Tuning a nanobody against barstar

The starting design is a nanobody of 116 residues with no reliable predicted position on its target, barstar, the bacterial inhibitor of barnase. All structures and binding effects here are model predictions, not experimental findings.

The target sequence is: MGLYLCVFDDGDELEGVEVGSYADFGFFRDSVTELLEGGKTGDKYPTLILHSDCDGEWTLAECERLKGELEDISAKFRDLPAIQYQSDWQRHVAHFLGLKPTCLYDSFIDVDGEPVLERLSRLCSVAIQSGQSIVFQ

The starting nanobody is: EVKLVESGGGLVQPGGSLRLSCAASGSGVLLATMGWYRQTPGKQRDLVADIAYYGTTNYGDSVKGRFTISRDNTKNTVYLQMNSLKPEDTAVYYCYGRDLRFVEYWGQGTQVTVSS

In silico complex, binder last:
């Protein structure tokens, strides 16, 4: 039911991130557009924002660019105020783990309660190190 | 809950200037866009100007070049500098904000009157 992003090597999963629903990922990307792109979709972060096919992939070359985009977004979101978790499942995970957002960076969490930006950055690093793509499952 | 409070309206002569302010209060809300609409009796509210969090602005055609919008994100406050005011600028000016979920917030309005 949720969006799962993964890197495979020889059919084995090297790393995976369950972001939440497609709507949760959409809200994350919309927030980047509204806050950092002035509503001009993909103007500064085209690899994250415009490559939104849920059945596709980020190729190795795209992972290089995506990692840079995520680093810039992460730096900016760390300087922005926190928002409340937006979905019921996020609030339940946060309650169970005792999480409270401290800035916008950690206001977007995956199903394990880790910041989406952190997990996507790590996924890009795994993809680059292994010479593989990130696959949307 | 977000509250928007306008100030700075009043009576001014044609060619004069006014500066409107609108402060947003409320915990846990980030307003991606803030701005101003105006309304004259019997008409719909028209966009005067809006401004995104990092400063991208939009202006209505009738105010472009005469009005300047700005925001101070540390104070959650938006400002409208209105120069070269004309009688047709007479209206109730409403502060406007929109959060990341596209929920819209409106102030109670402040009257601007440009006397002829």
């Amino acid at each position: 039911m949720g969006l799962y992003l993964c890197v495979f090597d020889d059919g084995d999963e090297l790393e995976g991130v369950e972001v939440g629903s497609y709507a949760d990922f959409g809200f994350f990307r919309d927030s980047v557009t509204e806050l950092l792109e002035g509503g001009k979709t993909g103007d500064k972060y085209p690899t994250l924002i415009l490559h939104s096919d849920c059945d596709g992939e980020w190729t190795l070359a795209e992972c290089e660019r995506l990692k840079g985009e995520l680093e810039d977004i992460s730096a900016k979101f760390r300087d922005l105020p926190a928002i409340q978790y937006q979905s019921d499942w996020q609030r339940h995970v946060a309650h169970f783990l005792g999480l409270k957002p401290t800035c916008l960076y950690d206001s977007f969490i995956d199903v394990d309660g880790e910041p989406v930006l952190e997990r996507l950055s790590r996924l890009c690093s795994v993809a680059i190190q292994s010479g593989q793509s990130i696959v949307f499952q | 809950e977000v509250k928007l409070v306008e100030s700075g309206g009043g009576l001014v002569q044609p060619g004069g200037s006014l500066r409107l302010s609108c402060a947003a209060s409320g915990s846990g809300v980030l307003l991606a866009t803030m701005g101003w609409y105006r309304q004259t009796p019997g008409k719909q509210r028209d966009l005067v100007a809006d401004i995104a969090y990092y400063g991208t602005t939009n202006y209505g055609d009738s105010v472009k070049g005469r009005f300047t919008i700005s925001r101070d994100n540390t104070k959650n406050t938006v400002y409208l500098q209105m120069n070269s005011l004309k009688p047709e600028d007479t209206a109730v000016y409403y502060c406007y904000g929109r959060d990341l979920r596209f929920v819209e917030y409106w102030g109670q309005g402040t009257q601007v009157t440009v006397s002829s």

Numbering is sequential along each chain and follows no antibody scheme. Every replacement is in the binder, in one of the loops CDR1, CDR2 and CDR3. Each candidate is built on and compared with the current lead, which at first is the starting design.

Is F102Y, in CDR3, likely to make the binder stickier toward the target? No, binding is likely unchanged. Tyrosine keeps the aromatic ring and adds a hydroxyl, and the model seems indifferent to that addition. Neither version settles on barstar, so there are no dependable contacts to compare. The current lead keeps F102.

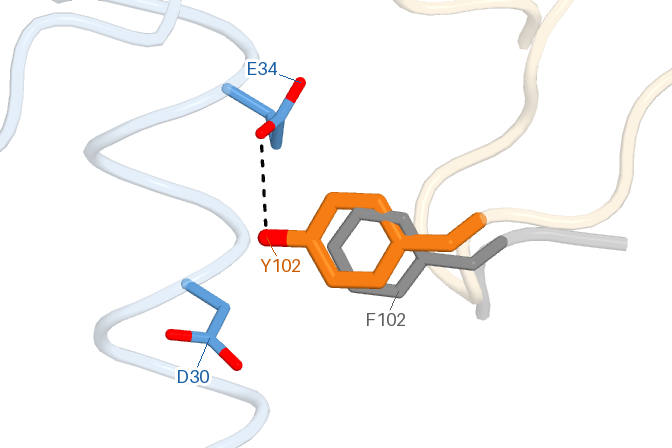
F102Y is shown with the target's D30 and E34, with the old side chain in gray, the new one in orange and target residues in blue. Dashes in these pictures mark polar contacts in a single prediction; the text follows the consensus of the predictions, so the two can differ.

Would L30V, in CDR1, strengthen how the binder grips the target? No, it is predicted to weaken the grip. Valine is still hydrophobic but is one carbon smaller, so it may offer less reach. That is only an inference, since the pose is uncertain before and after. The replacement is dropped.

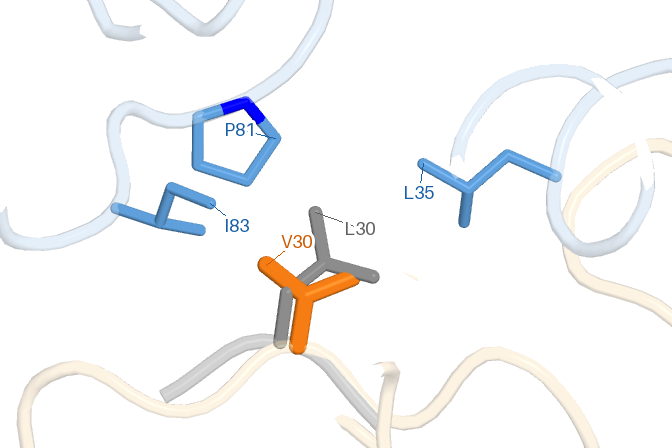
L30V is shown with the target's L35, P81 and I83.

Does the binder bind the target better with R98N, in CDR3? No, predicted binding is worse. A long, positively charged side chain becomes short and neutral, giving up the ability to pair with an acidic group. The charge may matter, though no trustworthy pose shows a partner for it at this stage. R98 stays.

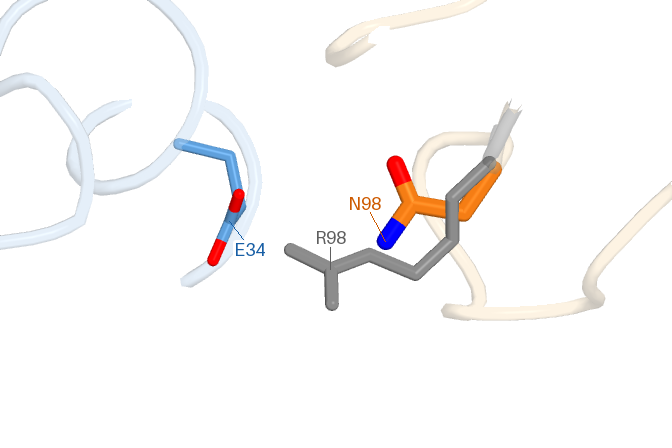
R98N is shown with the target's E34.

Would L30E hurt how this binder sticks to the target? Yes, it's predicted to hurt. Glutamate puts a negative charge where CDR1 had a plain hydrocarbon, and a charge is costly to bury without a partner. With the binder's placement still unresolved, that explanation is tentative. The current lead is unchanged.

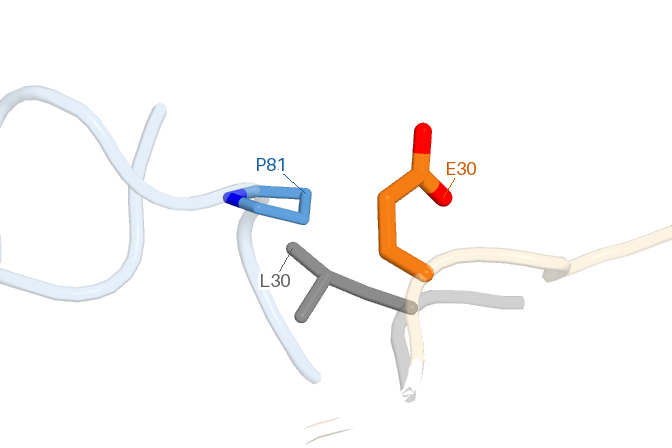
L30E is shown with the target's P81, with the old binder laid onto the new pose.

Is Y53W, in CDR2, likely to make the binder stickier? No, it likely makes little difference. Tryptophan is a larger aromatic than tyrosine, which suggests the position tolerates extra ring area without profiting from it. The binder still finds no definite seat, and Y53 is retained.

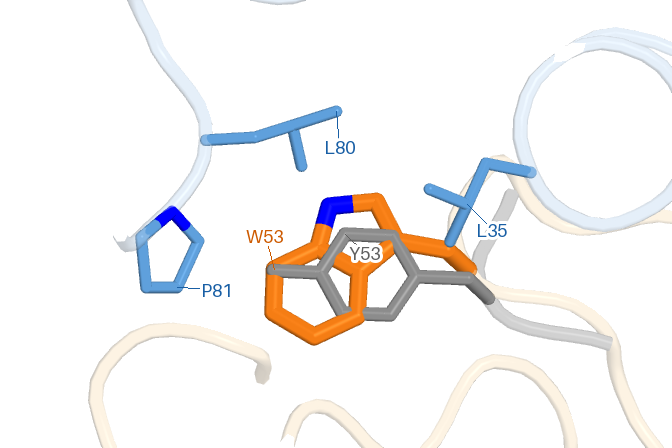
Y53W is shown with the target's L35, L80 and P81.

Would L100D, in CDR3, strengthen the grip? No, the modelled grip weakens. Aspartate is shorter than leucine and charged, so the loop loses a side chain suited to covering nonpolar surface. No reliable contacts confirm that this is the cause. L100 remains.

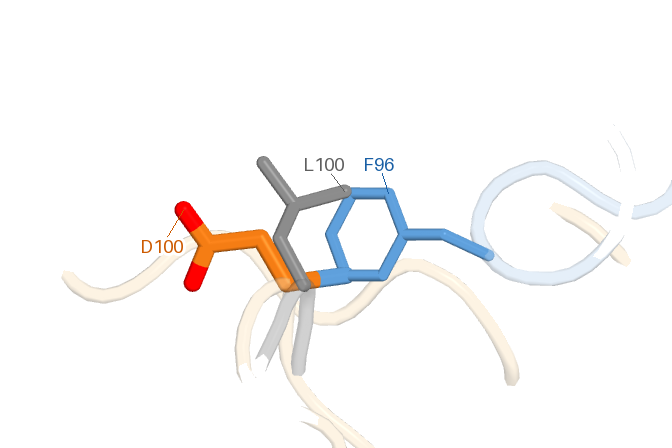
L100D is shown with the target's F96, with the old binder laid onto the new pose.

Does the binder bind better with L30V and L100F together? No, it is predicted to bind worse. The pair shrinks a hydrophobic side chain in CDR1 and enlarges one in CDR3, and the pose stays uncertain. L30V is already unfavorable alone, so this says little about phenylalanine except that it does not rescue the design. Neither is kept.

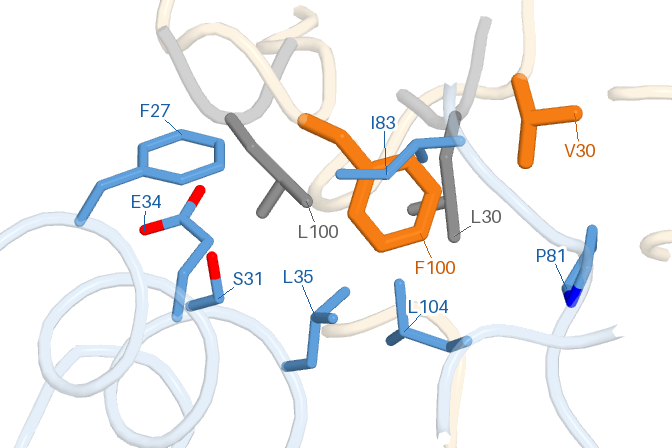
L100F and L30V are shown with target residues including F27, L35, P81 and I83.

Would L30R hurt how the binder sticks? Yes, it is expected to hurt. Arginine brings length and a positive charge to CDR1. Since glutamate also fares poorly here, the likely trouble is charge of either sign in place of a hydrophobic group, though there is no firm pose to check this against. The current lead keeps its leucine.

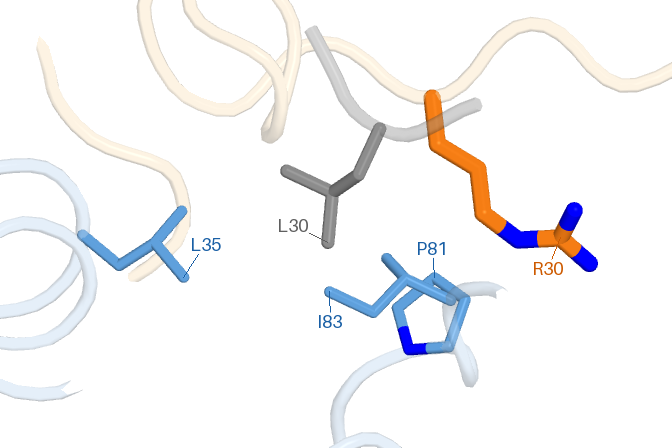
L30R is shown with the target's L35, P81 and I83.

Are L30S and Y53M together likely to make the binder stickier? No, it is likely less sticky. Serine makes the CDR1 position small and polar, while methionine swaps a CDR2 ring for a flexible chain. Either could cost useful surface, but the pairing and the unsettled pose prevent assigning blame. Both are discarded.

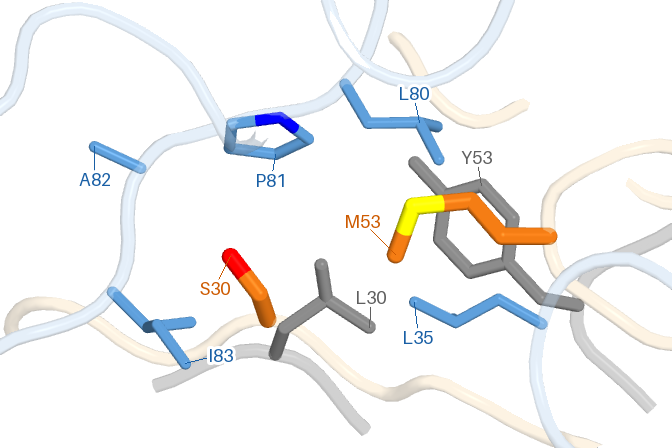
Y53M and L30S are shown with target residues including L35, L80, P81 and I83.

Would L30F with L100F strengthen the grip? No, the predicted grip is weaker. Both leucines, in CDR1 and CDR3, become rigid aromatic rings, and the binder remains without a convincing placement. Adding hydrophobic bulk is apparently not enough, and shape may matter at one or both positions. Neither replacement carries forward.

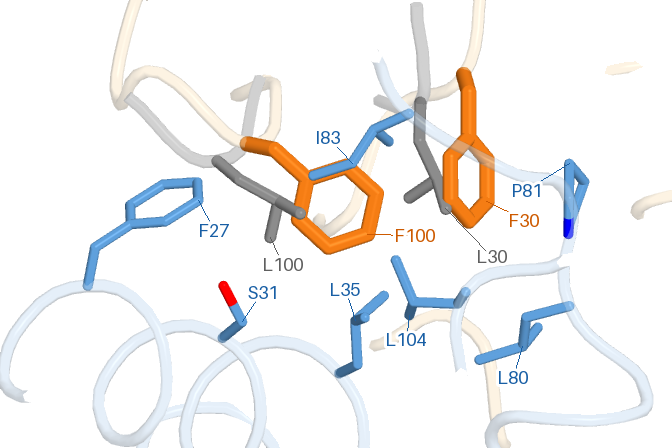
L100F and L30F are shown with target residues including F27, L35, I83 and L104.

Does the binder bind better with Y54L and L100Y? No, computed binding is worse. In effect, a tyrosine in CDR2 and a leucine in CDR3 trade places. No dependable contacts explain the result, and neither replacement is tested alone. The starting design is still the current lead.

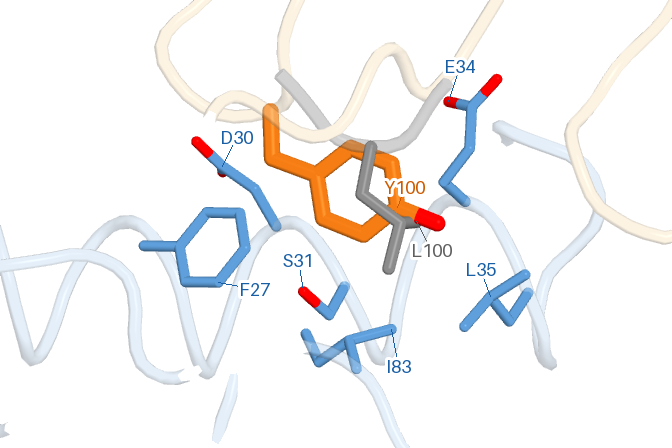
L100Y is shown with target residues including F27, S31, E34 and L35.

Would Y54I, in CDR2, hurt how the binder sticks? No, it should help, actually, and by a large margin. The binder now takes a well-defined pose, with its I54 resting against the target's L36, E37 and G38, where a helix gives way to a loop. A compact, branched hydrocarbon plausibly fits this stretch more closely than a long tyrosine, especially beside glycine, whose backbone is unshielded by a side chain. The earlier leucine here came paired with L100Y, so it gives no clean comparison with isoleucine. Y54I enters the current lead.

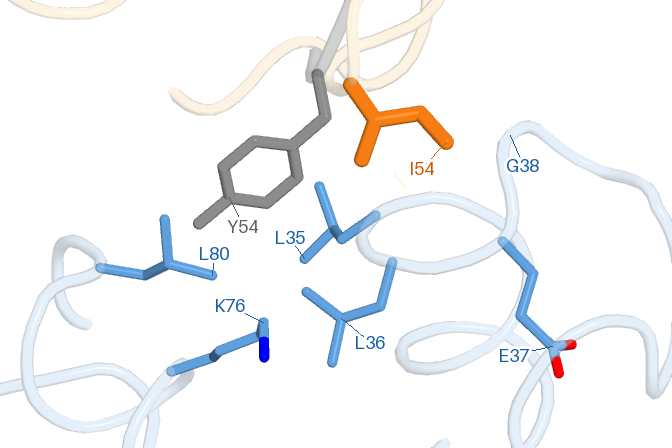
Y54I is shown with target residues including L36, E37 and G38.

Is T56N, also in CDR2, likely to make the binder stickier? Yes, likely stickier. The binder's T56 only grazes the target's K40, whereas N56 forms a hydrogen bond to the backbone of the target's G38. Asparagine carries its polar group farther out than threonine does, which probably lets it reach that backbone. The current lead now holds Y54I and T56N.

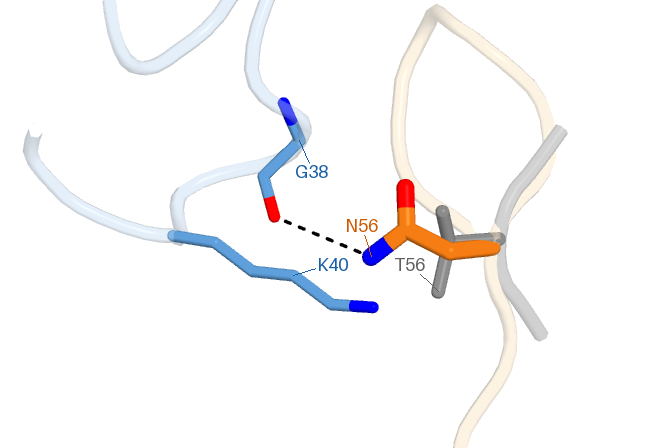
T56N is shown with the target's G38 and K40.

Would L30I in CDR1, together with A52N in CDR2, strengthen the grip? Yes, the pair is predicted to strengthen binding. The binder's I30 nestles against the same hydrophobic patch as the leucine did: the target's L35, P81, I83 and L104. The binder's N52 keeps alanine's contact with the target's G38 and adds a hydrogen bond to its backbone.

Other contacts shift too. The binder's G28 gains a backbone-to-backbone hydrogen bond with the target's Q84, and its L100 now meets the target's E34. Meanwhile, the binder's A32 leaves that E34, its I54 leaves the target's E37, and its N56 loses the bond to G38, a role that N52 seems to take over. The gain may come from this overall resettling, and neither replacement can be credited alone. Both join the current lead.

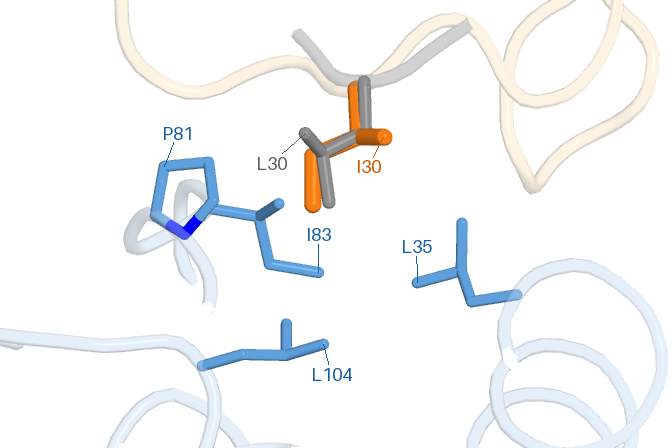
L30I is shown with the target's L35, P81, I83 and L104.

Does the binder bind better with Y53F and I54F, side by side in CDR2? No, predicted binding is far worse. The binder's F53 still lies against the target's L35 and L80, and its F54 against the target's L36 and G38. However, the binder's N52 loses its hydrogen bond to G38, and new contacts from its R101 to the target's Q86, including a hydrogen bond, do not compensate. A ring at 54 may nudge the loop out of place, which would fit the advantage of isoleucine over tyrosine, but the missing hydroxyl at 53 could also contribute. The current lead stands.

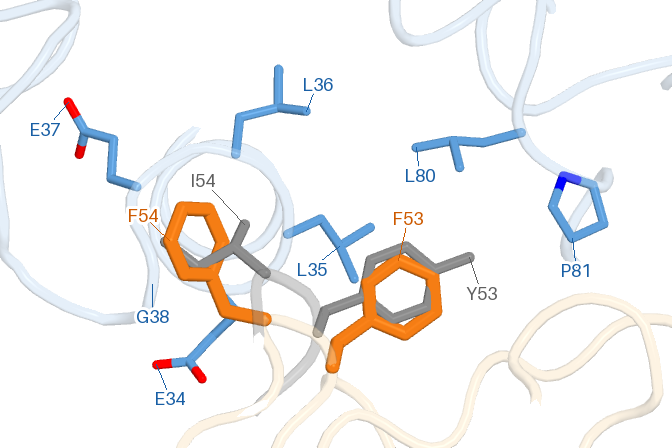
I54F and Y53F are shown with target residues including L35, L36, G38 and L80.

Would I30P with Y53Q hurt how the binder sticks? Yes, it's predicted to hurt badly. In the current lead, I30 covers the target's L35, P81, I83 and L104, while Y53 leans on the target's L35 and L80. After the replacements, the binder has no reliable pose at all. Proline constrains the CDR1 backbone and glutamine replaces a CDR2 ring with a polar chain, so two hydrophobic supports are probably disturbed at once. Their separate shares are unknown, and neither is kept.

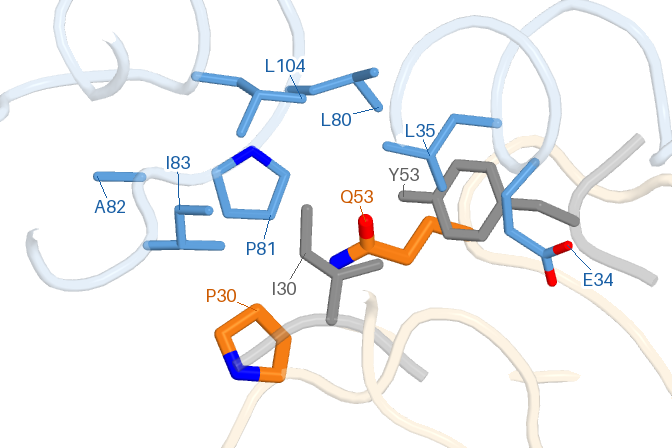
I30P and Y53Q are shown with target residues including L35, L80, P81 and I83.

The best design overall carries L30I, A52N, Y54I and T56N. It has a confidently modelled interface and is predicted to bind far better than the start.

Its sequence is: EVKLVESGGGLVQPGGSLRLSCAASGSGVILATMGWYRQTPGKQRDLVADINYIGNTNYGDSVKGRFTISRDNTKNTVYLQMNSLKPEDTAVYYCYGRDLRFVEYWGQGTQVTVSS

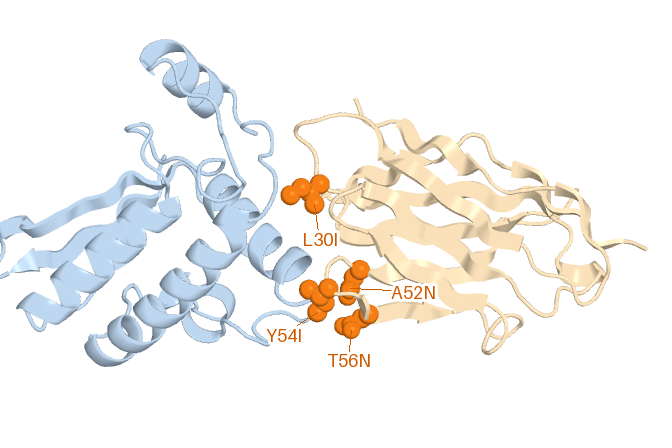
The final complex is shown with the target in pale blue, the binder in pale orange and the side chains that differ from the start as orange spheres.

The predictions favor a binder that covers the hydrophobic surface around barstar's L35 and secures its edges with polar contacts. Binder position 30 suits isoleucine or leucine against the target's L35, P81, I83 and L104, while the binder's G28 bonds to the backbone of the target's Q84. In CDR2, the models favor tyrosine at 53 over the target's L35 and L80, isoleucine at 54 against its L36 and G38, and asparagine within reach of the G38 backbone. N52 supplies that bond in the final design, as N56 does before it.

In CDR3, the binder's R98 forms a salt bridge with the target's E34, which may explain the predicted cost of R98N. The binder's L100 spans the target's F27, S31, E34 and L35, its R101 lies against F27, and its F102 against E34. Tryptophan at 53 and tyrosine at 102 look neutral, though only in the unsettled starting design.

The predictions argue against a charge or the smaller valine at binder position 30, asparagine at 98, aspartate at 100 and tyrosine at 54. Phenylalanine at 54, rings at 30 or 100, serine or proline at 30, and methionine, glutamine or phenylalanine at 53 also warrant caution, although they appear only in unfavorable pairs.